Client: The target is a muconolactone isomerase domain-containing protein: MNFTLPLLMTLLPAAVIAQSQSGATSGMTNPPVPKTTEVLVIETPKQGVTFQQIIAVMPDEVRATAQLYLDGKIRQWYSRGDGRGVVFIIDATSEDEAKAIVESLPLSKQQLLDHQYVALGPFMPLRMLIGPAAQR
The starting design is a nanobody: QVQLQESGGGLVQAGGSLRLSCKASGINYKYFLMTWYRQAPGKERELVALIFGERIILTVDSVKGRFTISRDNVQNTVYLEMNNLKPEDTAVYYCNAYDLRRKKDYWGQGTQVTVSS

Co-folded model of the target and the binder:
């Protein structure tokens, strides 16, 4: 008796949420999101992964990340201050692009890491404070 | 032409120290990943420590706090400072240089480290 109609109808509201891009006439609408110019990637060993599993792959991992750095795909790389992994700044214009780059690396291919992706762009709050006329 | 020469190995008592040197010619540290490996008899070669650029240094847990990798760019030499040596550190130690542009490995001949109890 239950139709799949409710699931199809729930997909339509997602398209309406894009309305946030039309609110230029009032500061009361959702601000525009910045253009993605780089992607932050946070890597964490999966629960239960041992240091021995990580270190076995590390020669290949470091070679591959060093190559990506020389190619300009990794703009910056850091050890995490909590000792639980690394952070990359990836030269990418979408999370999917960054995912394709990072998840091809040896540790990720062996399913040893979790990844968090955050698309980044120019700092936008100053533009919102100044308003549309100042953006000309 | 890349050439690597290890030195500084030898026989030492447990608790002692050695400094291994890998003198490299024909390398540019900007494009070369430098690694110390070791191989004990009957075992596979294993990573000990590596260095790349200004910020990438790794040492494996079994030697962390006892071994330190460093590089002298003027002397074109990579060092492995080994302190508080243990019998399980007994192995032939190899220097490896990986050329990131050509994707080629270069190996030294190895230097023997023997730690007696």
């Amino acid at each position: 008796m239950n139709f799949t109609l409710p699931l199809l109808m729930t997909l339509l509201p997602a398209a309406v949420i894009a309305q946030s891009q039309s609110g230029a006439t009032s500061g009361m609408t959702n601000p525009p999101v910045p253009k993605t110019t780089e992607v932050l990637v946070i890597e964490t060993p999966k629960q239960g992964v041992t240091f021995q599993q990580i270190i076995a792959v590390m020669p290949d991992e470091v070679r591959a990340t060093a190559q990506l750095y020389l190619d300009g795909k990794i703009r910056q790389w850091y050890s995490r201050g909590d000792g639980r992994g690394v952070v990359f700044i990836i030269d990418a214009t979408s999370e999917d692009e960054a995912k394709a780059i990072v998840e091809s690396l040896p540790l990720s291919k062996q399913q040893l890491l979790d990844h968090q992706y955050v698309a980044l762009g120019p700092f936008m709050p100053l533009r919102m404070l100044i308003g549309p006329a100042a953006q000309r | 032409q890349v050439q690597l020469q290890e030195s500084g190995g030898g026989l030492v008592q447990a608790g002692g120290s050695l400094r291994l040197s890998c003198k490299a010619s024909g390398i540019n540290y900007k494009y070369f990943l430098m690694t110390w490996y070791r191989q004990a008899p009957g075992k596979e070669r294993e990573l000990v420590a590596l260095i790349f650029g200004e910020r990438i240094i790794l040492t494996v847990d079994s030697v962390k706090g006892r071994f330190t990798i460093s590089r002298d760019n003027v002397q074109n030499t990579v060092y492995l400072e080994m302190n508080n040596l243990k019998p399980e550190d007994t192995a032939v130690y190899y220097c490896n240089a990986y050329d990131l542009r050509r994707k080629k490995d270069y190996w030294g001949q190895g230097t023997q480290v023997t730690v007696s109890s």
How does it sit?

Consultant: It lies against a largely helical, hydrophobic surface. Numbering each chain sequentially, without an antibody scheme, CDR1 residues Y31 and L33 cover target V62, R63 and L70. In CDR2, L50, F52, I56 and L58 meet target M58, V62, A66, L70 and W77. CDR3 gathers N96, Y98, L100 and D105 around target R63, while framework L47, V60 and D61 reach target F51, I55 and P59. However plausible, these structures and all the binding effects are computed, not measured.

Client: What happens with Y to F at binder position 31?

Consultant: The predicted effect is neutral, so the starting design remains the running best. Either ring at this CDR1 position rests on target L70, suggesting that the tyrosine hydroxyl adds little.

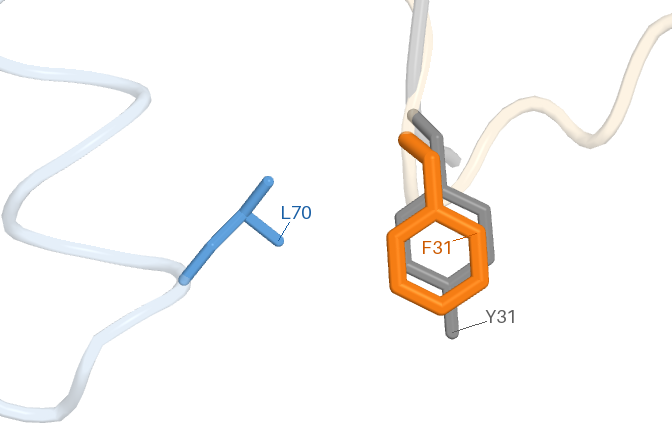
Y to F at position 31 beside target L70, with the old side chain gray, the new one orange and target residues blue. Here and below, any dashes link polar atoms that lie close in one sampled model; some don't hold up in repeat predictions, and the text doesn't count them.

Client: What about L to M at position 33 with Y to R at position 98?

Consultant: The predicted effect is strongly negative, and both are dropped. Binder L33 originally touches target V62 and R63, and binder Y98 lies against that same arginine. This candidate cannot be placed reliably, so its contacts are unknown. A positive charge facing R63 might be repelled, but neither substitution is tested alone.

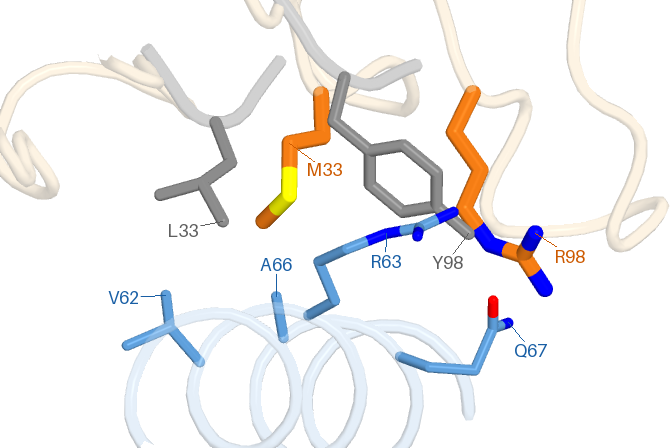
L to M at position 33 and Y to R at position 98, with target V62, R63, A66 and Q67.

Client: And F to T at position 52?

Consultant: That has a negative predicted effect, so F52 stays. Its ring reaches from CDR2 across target A66, L70 and W77, whereas threonine meets only W77. Binder E54 picks up target Y69, but binder N96 loses its hydrogen bond to target R63. A small polar side chain probably covers this hydrophobic patch poorly.

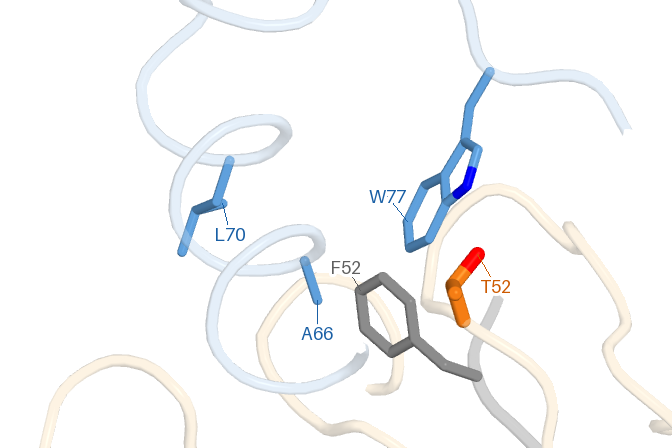
F to T at position 52, with target A66, L70 and W77.

Client: How does F to W at position 52 fare with R to V at position 55?

Consultant: Together they are neutral in the predictions, and neither is kept. Tryptophan holds the phenylalanine's contacts and adds target Y69. Binder R55 only grazes target Q76, W77 and Y78, while valine settles against W77, and binder I56 gains target V62. A larger aromatic seems tolerated in this pairing, though the added contacts bring no evident benefit.

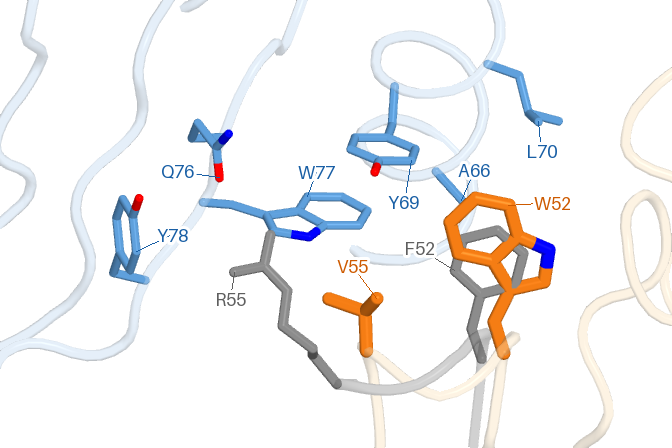
F to W at position 52 and R to V at position 55, with target A66, Y69, L70 and W77.

Client: What of L to I at position 50 with Y to Q at position 98?

Consultant: The prediction is negative, leaving the running best unchanged. Position 50 touches target V62 either way, but glutamine hardly reaches target R63, where tyrosine lies snugly. The binder shifts, and R63 loses both its hydrogen bond to binder N96 and its salt bridge to binder D105. The ring may steady that arginine, although this candidate cannot separate the substitutions.

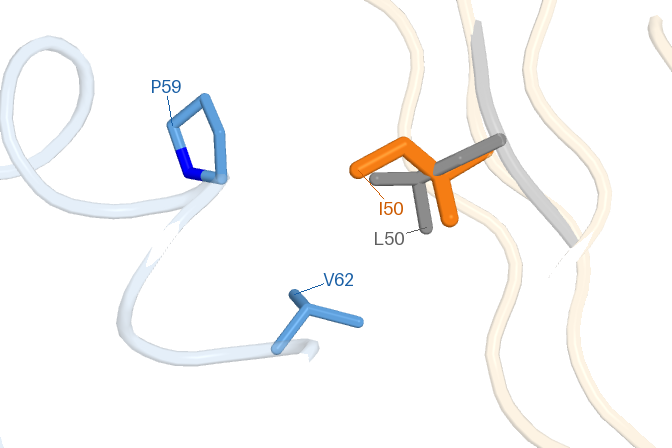
L to I at position 50 near target P59 and V62, with the old binder overlaid on the new pose.

Client: Suppose Y to D at position 31 accompanies I to G at position 56?

Consultant: Their predicted effect is negative, and neither carries forward. Aspartate only brushes target L70, the tyrosine's partner, and glycine gives up isoleucine's contact with W77 on a target strand. The hydrogen bond from binder N96 to target R63 also disappears. Lost hydrophobic cover at either position could be responsible, as could a more flexible CDR2.

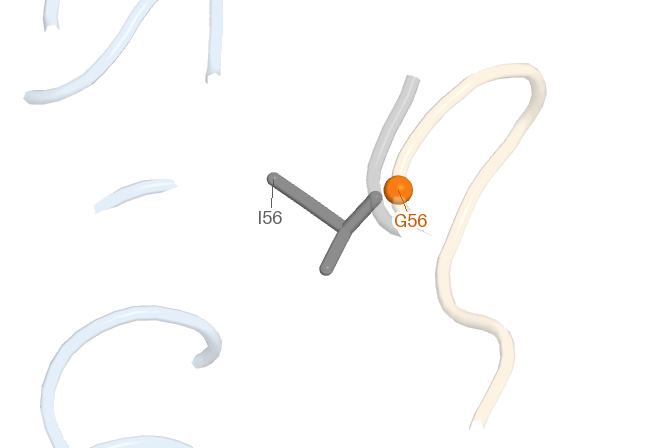
I to G at position 56, with the old binder overlaid on the new pose and no target residue close enough to draw.

Client: What does L to F at position 58 do?

Consultant: Its predicted effect is positive, making this candidate the running best. Leucine at this CDR2 position meets only target M58, while phenylalanine also reaches target F51 and I55. The broader ring plausibly covers more of this cluster of nonpolar helical side chains.

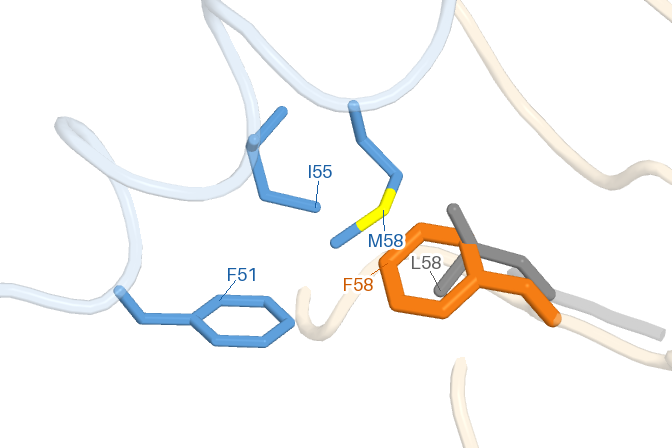
L to F at position 58, with target F51, I55 and M58.

Client: On that background, what about L to I at position 33?

Consultant: The predicted effect is positive, and I33 joins F58 in the running best. This CDR1 residue keeps target V62 and R63 and adds A66. Isoleucine is the same size as leucine but branches nearer the backbone, so the gain probably comes from a shape that better fits the helix.

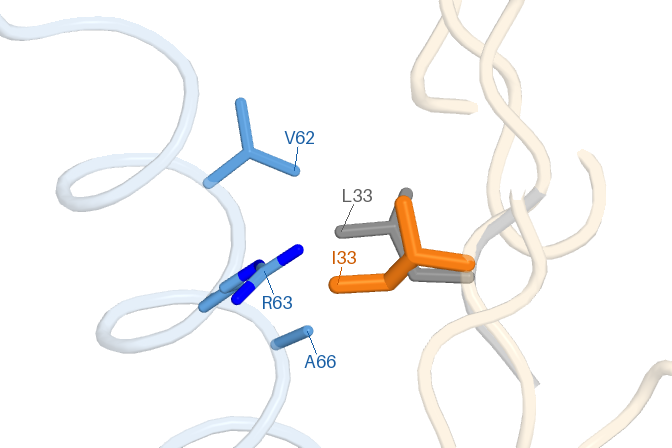
L to I at position 33, with target V62, R63 and A66.

Client: And R to F at position 55?

Consultant: It comes out neutral in the predictions, so R55 stays. In the running best, this CDR2 arginine hydrogen bonds to target Q76, whereas phenylalanine leans on neighbouring W77. The polar and aromatic contacts may be a roughly even trade.

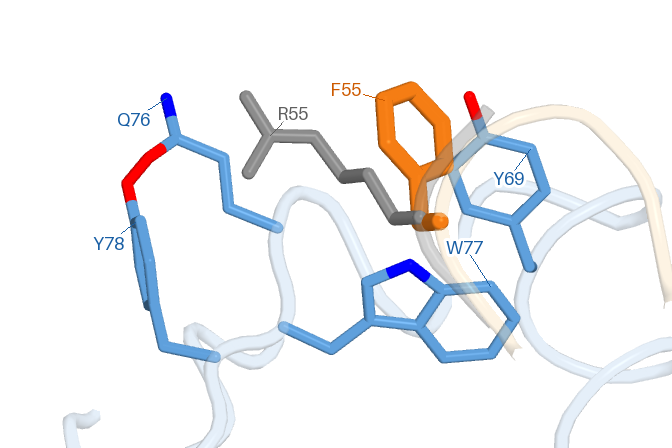
R to F at position 55, with target Y69, Q76, W77 and Y78.

Client: How about F to I at position 52?

Consultant: A strongly negative predicted effect rules it out. Binder F52 covers target A66 and L70 in the running best, but this candidate has no dependable pose to compare. Alongside the threonine and tryptophan results, that suggests the position needs an aromatic ring more than hydrophobicity alone.

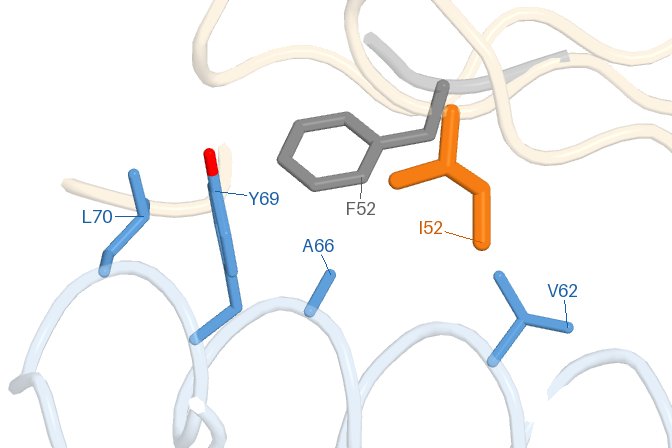
F to I at position 52 near target V62, A66, Y69 and L70, with the candidate overlaid on the earlier design's pose.

Client: What follows from L to N at position 100?

Consultant: The effect is predicted to be negative, so leucine remains. From CDR3, it spans target R63, A66, Q67 and L70, while asparagine retains only L70. A polar amide is probably less suited to lying along this helix face.

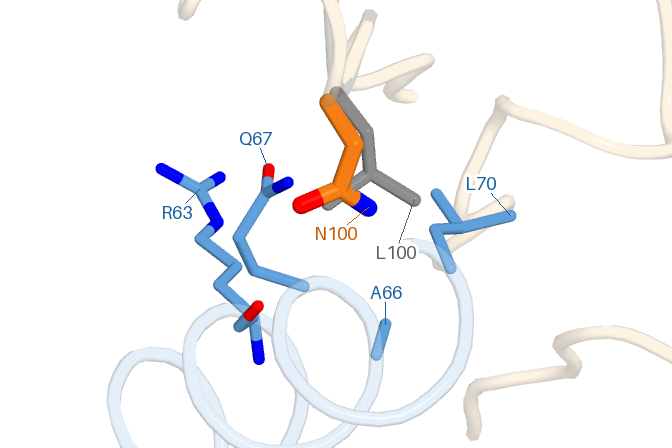
L to N at position 100, with target R63, A66, Q67 and L70.

Client: And L to F at position 100?

Consultant: Here the predicted effect is strongly negative, and leucine again stays. Phenylalanine still touches target R63, A66 and L70, losing only Q67, so the contacts do not explain so large a drop. The rigid ring may simply fit badly.

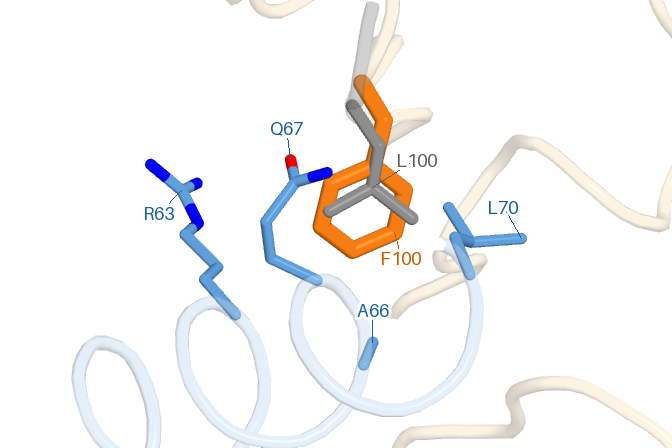
L to F at position 100, with target R63, A66, Q67 and L70.

Client: What about L to I at position 50 with E to D at position 54?

Consultant: The pair has a positive predicted effect, and both CDR2 substitutions enter the running best. Isoleucine keeps target V62 and adds target M58, while neither acid at position 54 makes a lasting target contact. Better hydrophobic packing is plausible, but an indirect contribution from aspartate cannot be excluded. Isoleucine also appears in the earlier, poorer candidate with Q98, so it is no guarantee of improvement.

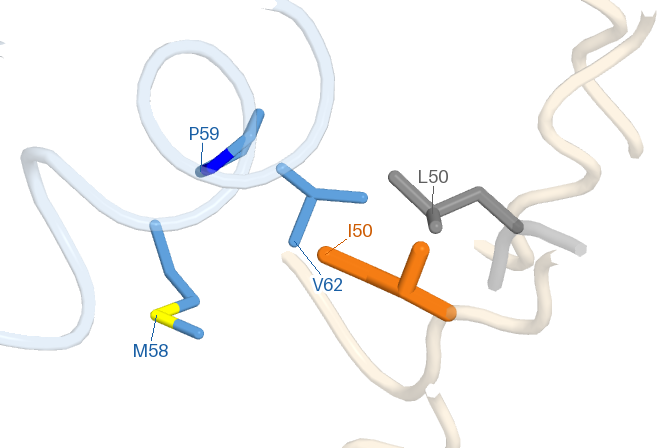
L to I at position 50, with target M58, P59 and V62.

Client: What happens with I to L at position 33 and I to L at position 50?

Consultant: Restoring the leucines is negative in the predictions, so both isoleucines stay. Position 33 loses target A66 and position 50 loses target M58. Binder F52 regains target L70 and binder R55 hydrogen bonds to the backbone of target W77, apparently without compensating. This supports the isoleucines as a pair without isolating position 50.

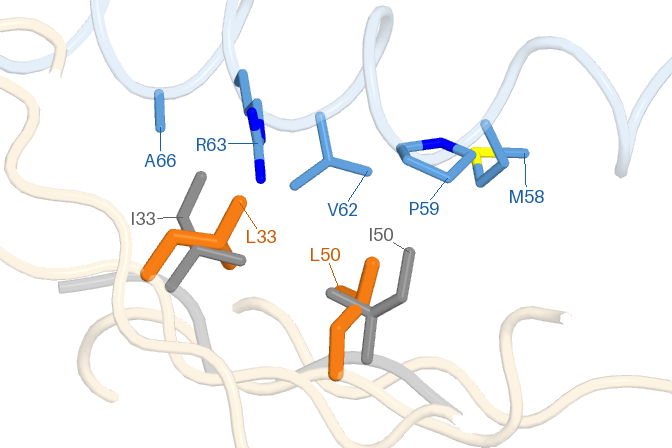
I to L at positions 33 and 50, with target M58, P59, V62, R63 and A66.

Client: And I to V at position 50 with F to P at position 52?

Consultant: This candidate's predicted effect is strongly negative, and it is set aside. The shorter valine keeps target V62 but loses M58. Proline touches V62 in place of the ring's partner, target A66, and binder I56 loses its own contact with V62. Proline also constrains the backbone and may distort CDR2, though either substitution could contribute.

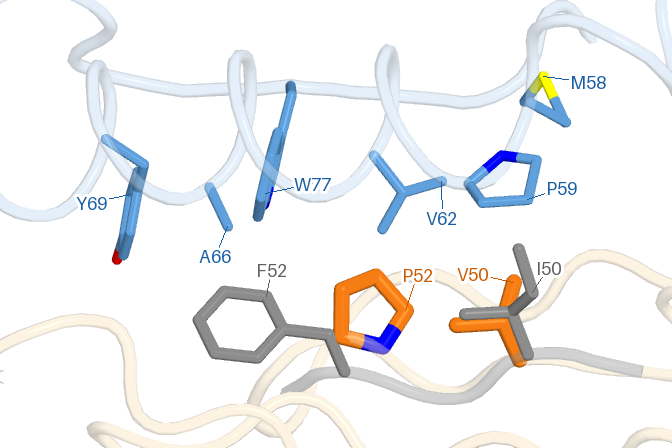
I to V at position 50 and F to P at position 52, with target M58, V62, A66 and W77.

Client: How does L to D at position 100 fare?

Consultant: Negative is the prediction, and the running best stands. Leucine now contacts target A66, Q67 and L70, and aspartate lets go of A66, although binder F52 gains L70. Partly burying a charge is likely costly. With asparagine and phenylalanine also poorer, both leucine's shape and its nonpolar character seem to matter.

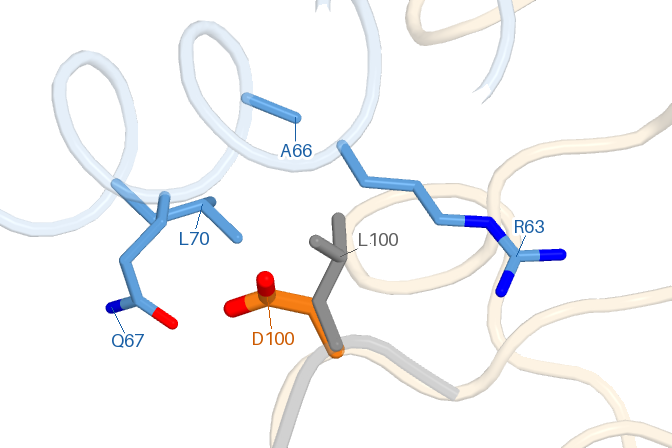
L to D at position 100, with target R63, A66, Q67 and L70.

Client: What about F to V at position 52 with F to Y at position 58?

Consultant: Their predicted effect is strongly negative, so neither is adopted. Position 52 trades target A66 for W77. Binder F58 by now touches only target M58, and tyrosine adds I55, but binder I50 loses target M58 and binder I56 loses target V62. Removing the ring at position 52 fits the earlier losses, though the new hydroxyl may share the blame.

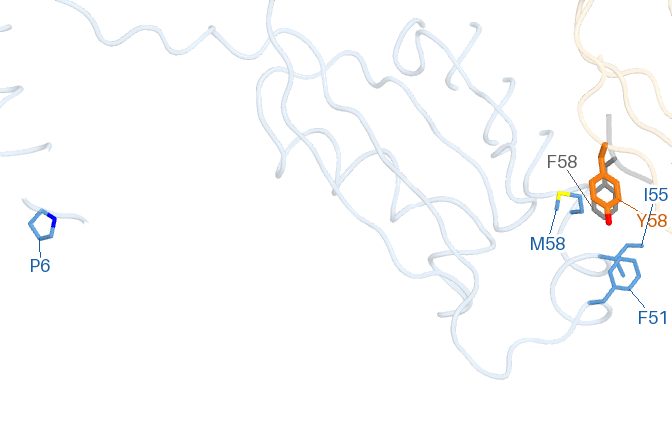
F to Y at position 58, with target P6, F51, I55 and M58.

Client: Which design comes out best overall?

Consultant: The one combining L to I at positions 33 and 50, E to D at position 54 and L to F at position 58. Against the start, the predicted effect is strongly positive, and the interface is modelled with confidence.
Its sequence is: QVQLQESGGGLVQAGGSLRLSCKASGINYKYFIMTWYRQAPGKERELVAIIFGDRIIFTVDSVKGRFTISRDNVQNTVYLEMNNLKPEDTAVYYCNAYDLRRKKDYWGQGTQVTVSS

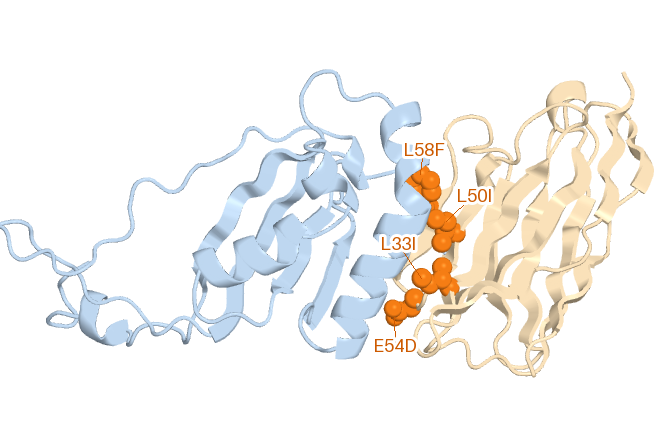
The whole final complex, with the target pale blue, the binder pale orange and side chains that differ from the start as orange spheres.

Client: So what does this target want from a binder?

Consultant: The predictions favor closely fitted hydrophobic side chains along its helical face. That means isoleucine at binder position 33 over target V62, R63 and A66, phenylalanine at position 58 against target M58, and leucine at position 100 across target A66, Q67 and L70. Position 52 does best with an aromatic ring over target A66. Isoleucine at position 50, between target M58 and V62, is favored too, although its gain appears only alongside binder D54.

Around that core, paired substitutions suggest keeping binder Y98 beside the salt bridge from binder D105 to target R63, a ring at position 31 on target L70, and binder I56 on target W77. Position 55 is more forgiving. The predictions disfavor nonaromatic residues at position 52 and polar, charged or aromatic replacements at position 100. Less certainly, they also disfavor arginine or glutamine at position 98, facing target R63.